The site on this bacterial ThiS family protein poses a mixed chemical problem. Its strands expose aromatic and aliphatic side chains beside acidic ones, a helical stretch presents an asparagine and an arginine, and the chain ends in a short tail. A binder has to cover the greasy parts without stranding the polar groups. Everything said here about binding, structures and outcomes alike, comes from computational prediction rather than measurement.

Target sequence: MPTVHFTANLQRHVASPTIVVEGATVGEVLAAVFEQNPRLRGYVVDEQGAVRKHMNVFIDGVQLRDRAGTSDAVTPESEIYVIQALSGG

Starting nanobody (VHH): EVQLVESGGGVVQPGGSLRLSCAASGFTVSNYLMSWVRQAPGKGPEWVSSIADGNGIRMYADSVKGRFTISRDNSKNTLYLQMNSLRPEDTALYYCAKDAPISWLEDRSSQGTLVTVSS

This is the structural model for those sequences.
């Protein structure tokens, strides 16, 4: 099962522990994360479900390609990092 | 007390290289995700690169990928940023941080190191 890591700065606003979830794509993984922690959704994705401009998602060190559809593949061994790139203001 | 001291900045021509250092005290760098953040004059902070705790996965902003390399030396408790193929838009004050902070200025205790890329 893929492992999802969040940076400590996100944790100042919402509980975002390292979590292990099922999913074969980034979108499936994020949906599983949001199911367990619904407050994270607004920090990570916009109203259309696209990854917010100031958020970076990395899959094993490779940046997410499909920010709108989040279709990038993941494996059970994947290490996914969700990083805020800029101040949201 | 946690302290981070950046060094290695300077003035360089486009296409040049610099290596930044971040000496840490008060904590062990390999136990944390460590980041480089930069702030150009009149702009907000921009995340540049991170290196993960434990597994050492390295991550880069699109603007620097392929040109910059983050690394650490655990024996010296020091984080590095090797910057190659520098461009005028890389001109900024560079900081290192524990984690990838958003509200950097509120928590920052370091001066950063200035990089100026100009002909």
């Amino acid at each position: 099962m893929p492992t999802v890591h969040f940076t400590a700065n996100l944790q100042r606003h919402v509980a975002s522990p390292t979590i292990v979830v099922e999913g074969a794509t980034v979108g499936e993984v994020l949906a599983a994360v949001f199911e367990q922690n619904p407050r994270l959704r607004g920090y990570v994705v916009d109203e259309q479900g696209a990854v917010r401009k100031h958020m970076n998602v990395f899959i094993d060190g490779v940046q997410l390609r499909d920010r709108a559809g989040t279709s990038d593949a993941v494996t059970p061994e994947s290490e996914i990092y969700v990083i805020q790139a800029l101040s949201g203001g | 007390e946690v302290q981070l001291v950046e060094s290695g900045g300077g003035v360089v021509q486009p296409g040049g290289s610099l290596r930044l250092s971040c000496a840490a005290s008060g904590f062990t760098v390999s136990n944390y995700l460590m980041s480089w953040v930069r702030q150009a004059p009149g702009k907000g902070p921009e995340w540049v690169s991170s290196i993960a705790d434990g597994n050492g996965i390295r991550m880069y902003a699109d603007s620097v990928k392929g040109r910059f390399t983050i690394s650490r030396d655990n024996s010296k408790n020091t984080l590095y940023l090797q910057m190659n193929s520098l461009r005028p838009e890389d001109t900024a004050l560079y900081y290192c941080a524990k984690d990838a902070p958003i509200s950097w200025l509120e928590d920052r205790s370091s001066q950063g190191t200035l990089v100026t890329v100009s002909s």

Numbering is sequential along each chain, not by an antibody scheme, and residues belong to the binder unless marked as the target's. At the start, L33, A52 and M59 gather around target Y81, and M59 and W47 both cover target F58 and I83. I57 lies against target D60 and E79. D99, A100 and I102 meet target T7, A8 and N9, while D107 forms a salt bridge with target R12.

## Candidate 1

A52E/I57M/D107G brings a large predicted loss against the start, which remains the running best. The binder can no longer be placed reliably, so its new contacts are unknown. Glycine cannot keep the salt bridge to target R12, and glutamate may crowd target Y81, where alanine fits.

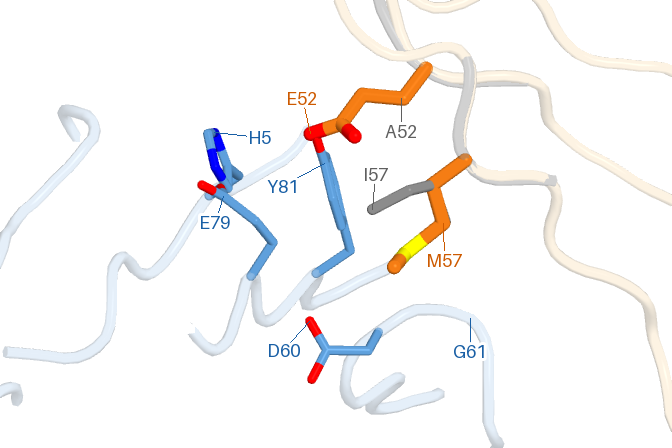
I57M and A52E overlaid on the earlier pose near target D60, E79 and Y81, with old side chains gray, new ones orange and target residues blue. These views use one predicted model apiece and draw its polar contacts as dashes; the text follows the consensus of the predictions, so the two can differ.

## Candidate 2

D53E/A100V is predicted to improve binding and becomes the running best. A100 touches target T7 and makes a backbone hydrogen bond to target N9; V100 rests against target T7, N9 and I83, plausibly filling more space with its extra methyl groups. E53 just reaches target H5 and Y81, whereas D53 has no stable partner. The gain comes although W47 slips off target N56 and A85.

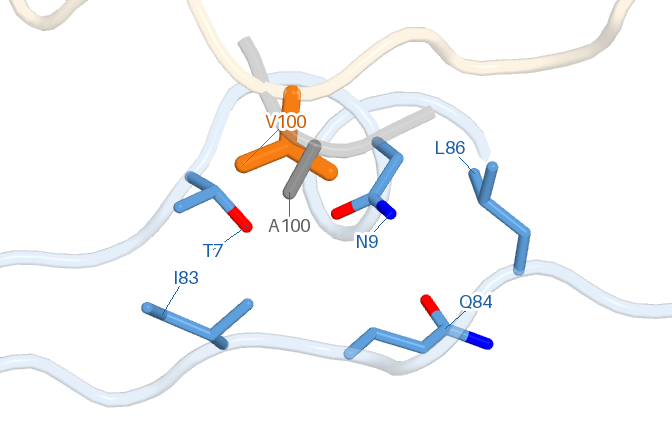
A100V among target T7, N9 and I83.

## Candidate 3

N55G/V100A is predicted to be deleterious. Alanine keeps target T7 but gives up target N9 and I83, which supports the case for valine. However, G55 also loses a faint contact with target E79 and Y81, and P45 leaves target L86, so the reversal is not a clean test.

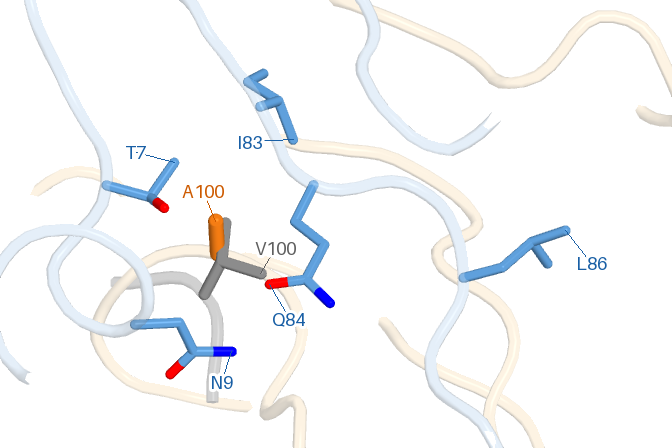
V100A among target T7, N9 and I83.

## Candidate 4

N31D/I102T/L105Y yields a predicted gain, and all three edits carry forward. I102 lies against target N9 and R12, while T102 keeps only the asparagine; a small polar side chain may suit these surroundings. Positions 31 and 105 make no lasting contact before or after. Farther away, P45 gains a backbone hydrogen bond with target G88, and E46 settles against target S87 and G88. This hold on the tail may matter, but the local contacts do not explain how it arises.

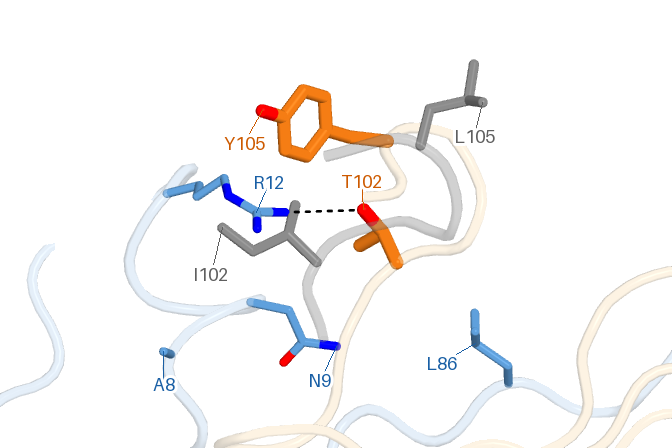
I102T and L105Y with target N9, R12 and L86.

## Candidate 5

A52S/D99T/P101G is predicted to impair binding severely, and no dependable complex emerges. In the running best, D99 sits against target T7 and A8 and hydrogen-bonds to the latter's backbone, which threonine may not reproduce. Glycine could also loosen a loop that proline stiffens, and serine adds polarity beside the ring of target Y81.

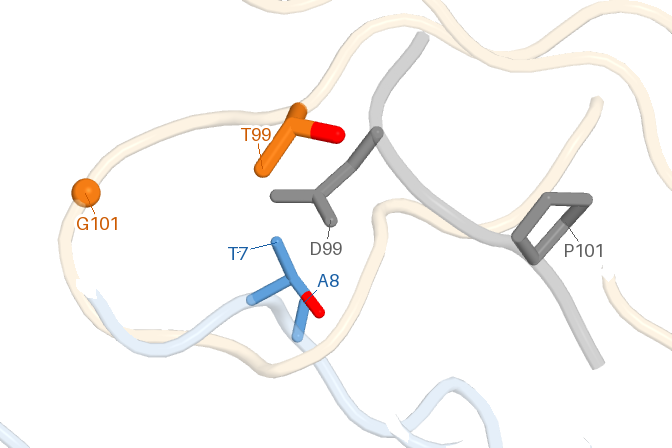
D99T and P101G near target T7 and A8.

## Candidate 6

With E53K/D99Y/P101D, the result is a predicted loss. Y99 still touches target T7 and A8 but lacks aspartate's hydrogen bond, and K53 and D101 lose their predecessors' glancing contacts. The binder shifts: E46 leaves the target's tail, and W47 moves its backbone hydrogen bond from target L86 to target A85. Bulk at 99 may be a poor substitute for a well-placed acceptor.

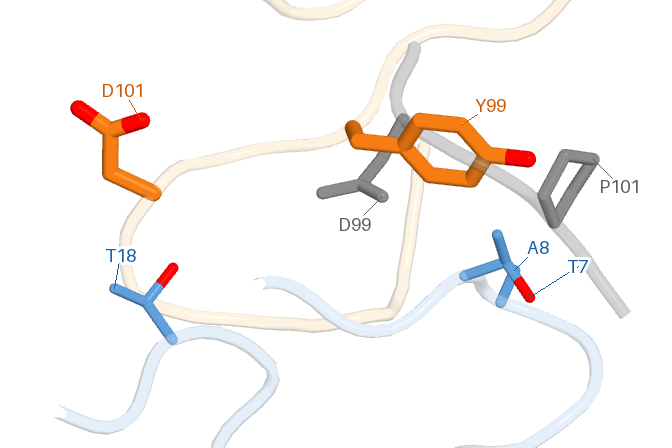
D99Y and P101D near target T7, A8 and T18, with the old binder overlaid on the new pose.

## Candidate 7

I57K/V100S/T102V is predicted to be strongly deleterious, leaving the binder's position uncertain. Lysine looks attractive beside target D60 and E79, but nearby opposite charges do not guarantee a replacement for isoleucine's packing. Serine also removes the methyl groups that valine offers target T7 and I83, and V102 takes away a hydroxyl near target N9.

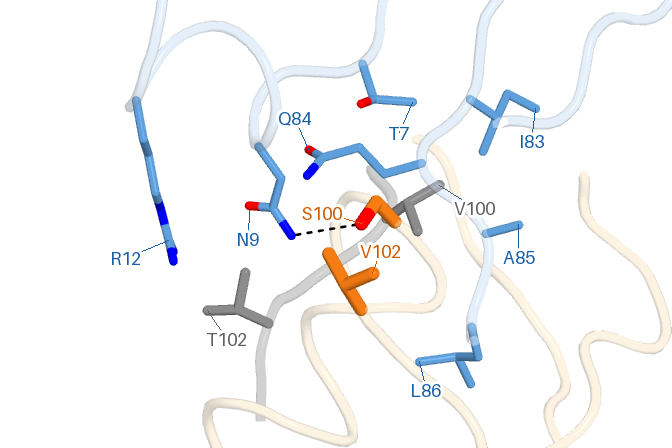
V100S and T102V with target T7, N9, R12 and I83.

## Candidate 8

L33I/A52I/M59I produces a large predicted loss, with no trustworthy binding geometry. All three original residues touch target Y81, and M59 also spans target F58 and I83. The replacements remain hydrophobic, so shape is the likely difficulty: isoleucine branches close to the backbone and adapts less readily than methionine.

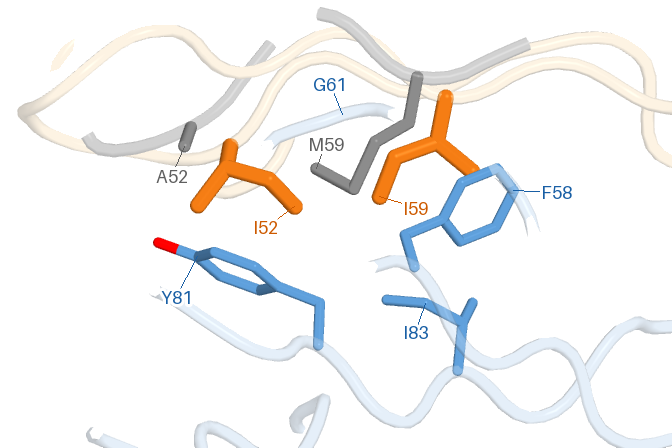
M59I and A52I beside target F58, Y81 and I83.

## Candidate 9

A52D/E53K/Y105P is predicted to impair binding greatly. D52 keeps contact with target Y81 and even adds a hydrogen bond to it, while V100 and T102 gain contacts at target N9 and R12. However, K53 loses its light touch on the target, E46 releases the tail and W47 leaves target A85. Position 105 still has no partner. The new hydrogen bond may not repay the cost of stripping water from a carboxylate.

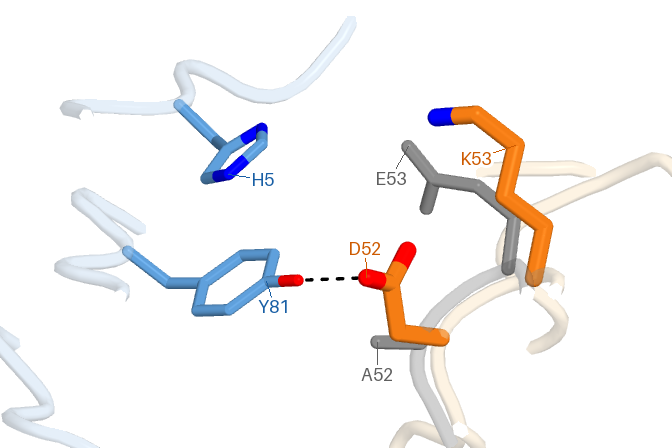
A52D and E53K near target H5 and Y81.

## Candidate 10

For E53R/I57V/P101L, the predicted loss is large. The shorter V57 trades target D60 and E79 for target G61, R53 finds no stable partner, and L101 meets target T7. The binder moves, and G44 and P45 lose their backbone hydrogen bonds with target G88. The new local contacts apparently cannot offset a looser hold on the tail.

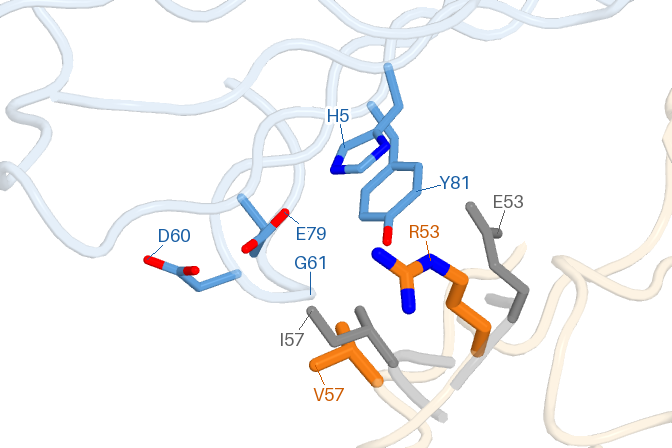
I57V and E53R with target D60, G61, E79 and Y81.

## Candidate 11

A52G/G54H/W104F is predicted to be beneficial and takes over as the running best. G52 only grazes target Y81, but E53 now hydrogen-bonds to that tyrosine, perhaps because removing a methyl lets the loop settle differently. E106 gains a salt bridge with target R12, and V100 shifts its packing from target I83 to target N9. Positions 54 and 104 have no persistent contacts in either design, so any contribution from them is probably indirect.

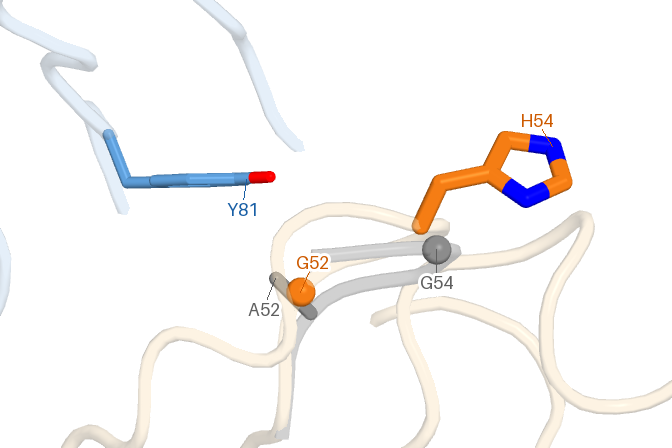
A52G and G54H near target Y81.

## Candidate 12

L33F/E53R/I57M leads to a large predicted loss, and the complex cannot be modelled with confidence. Arginine replaces the glutamate that hydrogen-bonds to target Y81, while phenylalanine may crowd the same ring. Methionine may also fit target D60 and E79 less well than isoleucine does.

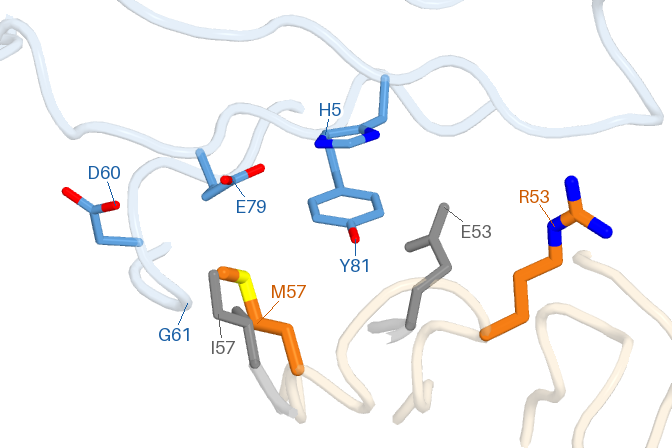
I57M and E53R beside target D60, E79 and Y81.

## Candidate 13

L33W/D99N/V100T is predicted to be highly deleterious, with no reliable placement to inspect. Tryptophan adds considerable bulk beside target Y81. The other edits roughly preserve shape but alter chemistry: N99 removes the charge facing the backbone of target A8, and T100 puts a hydroxyl into a side chain that lies against target T7, N9 and L86. Any of these could be responsible.

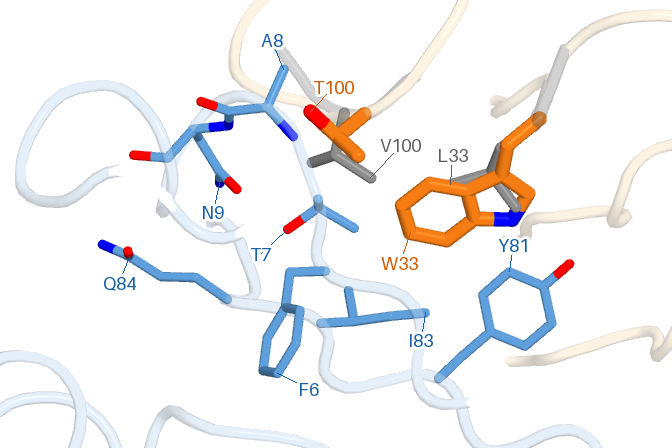
V100T and L33W overlaid on the earlier pose near target T7, N9, Y81 and I83.

## Candidate 14

G52A/E53D/T102I restores three starting residues and is predicted to impair binding. A52 regains its packing against target Y81, but the shorter D53 loses the hydrogen bond, suggesting that reach matters. I102 touches target N9 and R12 just as threonine does. Although V100 recovers target I83, E46 and W47 lose contacts along the target's tail.

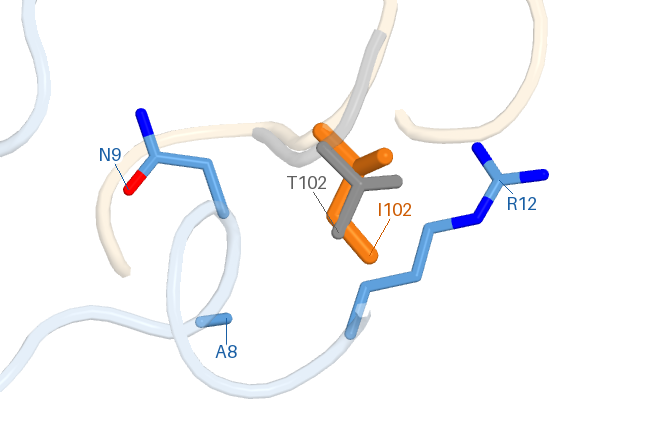
T102I with target A8, N9 and R12.

## Candidate 15

G52D/R58K/E106D comes out as a predicted loss. The conservative edits preserve their contacts: K58 brushes target G61, and D106 pairs with target R12. D52 rests against target Y81 and hydrogen-bonds to it, but N55 loses its own bond to that residue, so one partner may simply displace another. W47 also loses its contact with target A85 and its backbone bond to target L86.

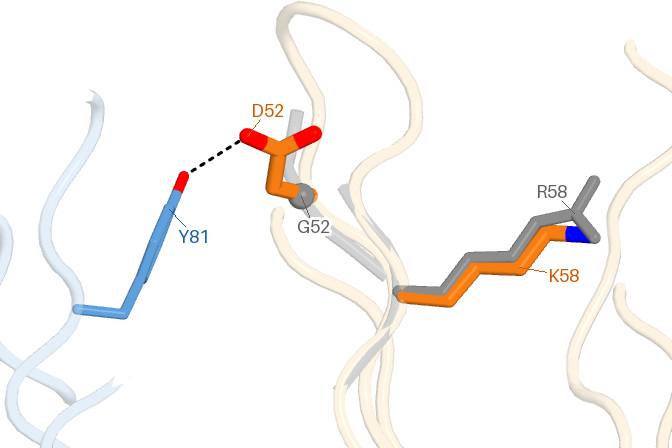
G52D and R58K with target Y81.

## Candidate 16

L33M/N55S/M59Q is predicted to impair binding sharply, and no convincing arrangement of the two chains appears. Glutamine puts a polar amide where methionine covers target F58 and Y81, a likely mismatch. Serine may be too short to replace the N55 hydrogen bond to target Y81, and M33 may fit that ring differently from leucine.

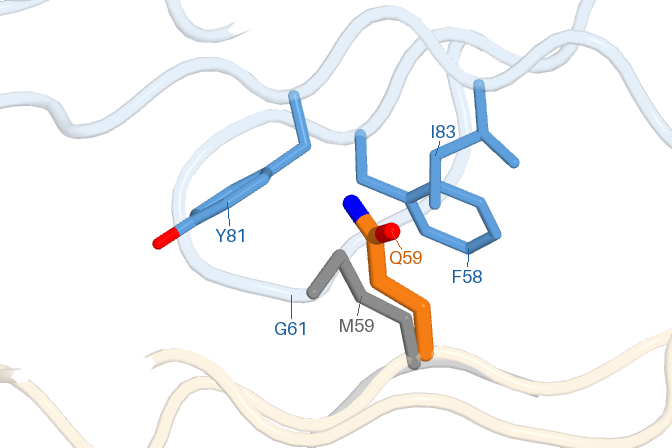
M59Q overlaid on the earlier pose beside target F58, Y81 and I83.

## The resulting design

The best design overall is candidate 11, which carries N31D/A52G/D53E/G54H/A100V/I102T/W104F/L105Y. It shows a large predicted gain over the start, and its interface is modelled with moderate confidence.

Final sequence: EVQLVESGGGVVQPGGSLRLSCAASGFTVSDYLMSWVRQAPGKGPEWVSSIGEHNGIRMYADSVKGRFTISRDNSKNTLYLQMNSLRPEDTALYYCAKDVPTSFYEDRSSQGTLVTVSS

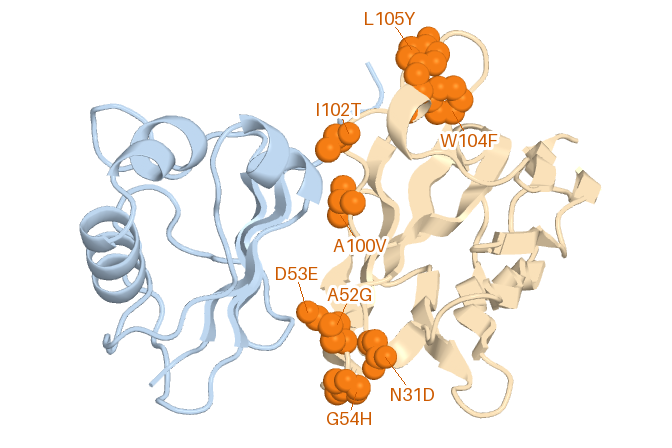
The whole final complex, with the target pale blue, the binder pale orange and side chains that differ from the start as orange spheres.

## What this target wants

Every candidate combines edits, so preferences at single positions remain inferences. Around target Y81 and F58, the predictions favor hydrophobic cover from L33 and M59, a tiny residue at 52, and hydrogen bonds to the tyrosine from E53 and N55. Nearby, they favor isoleucine at 57 against target D60 and E79.

Along target T7 to R12, they favor aspartate at 99 to accept a backbone hydrogen bond, a compact hydrophobic valine at 100, threonine at 102 and an acidic partner for the arginine, here E106. The target's tail is held by V37, P45, E46 and W47 through packing and backbone hydrogen bonds, a grip that distant edits can disturb.

The predictions argue against bulk or charge at 52, a positive charge at 53, polar replacements at 59 or 100, reshaping L33 or I57, and any new local contact that comes at the expense of the tail.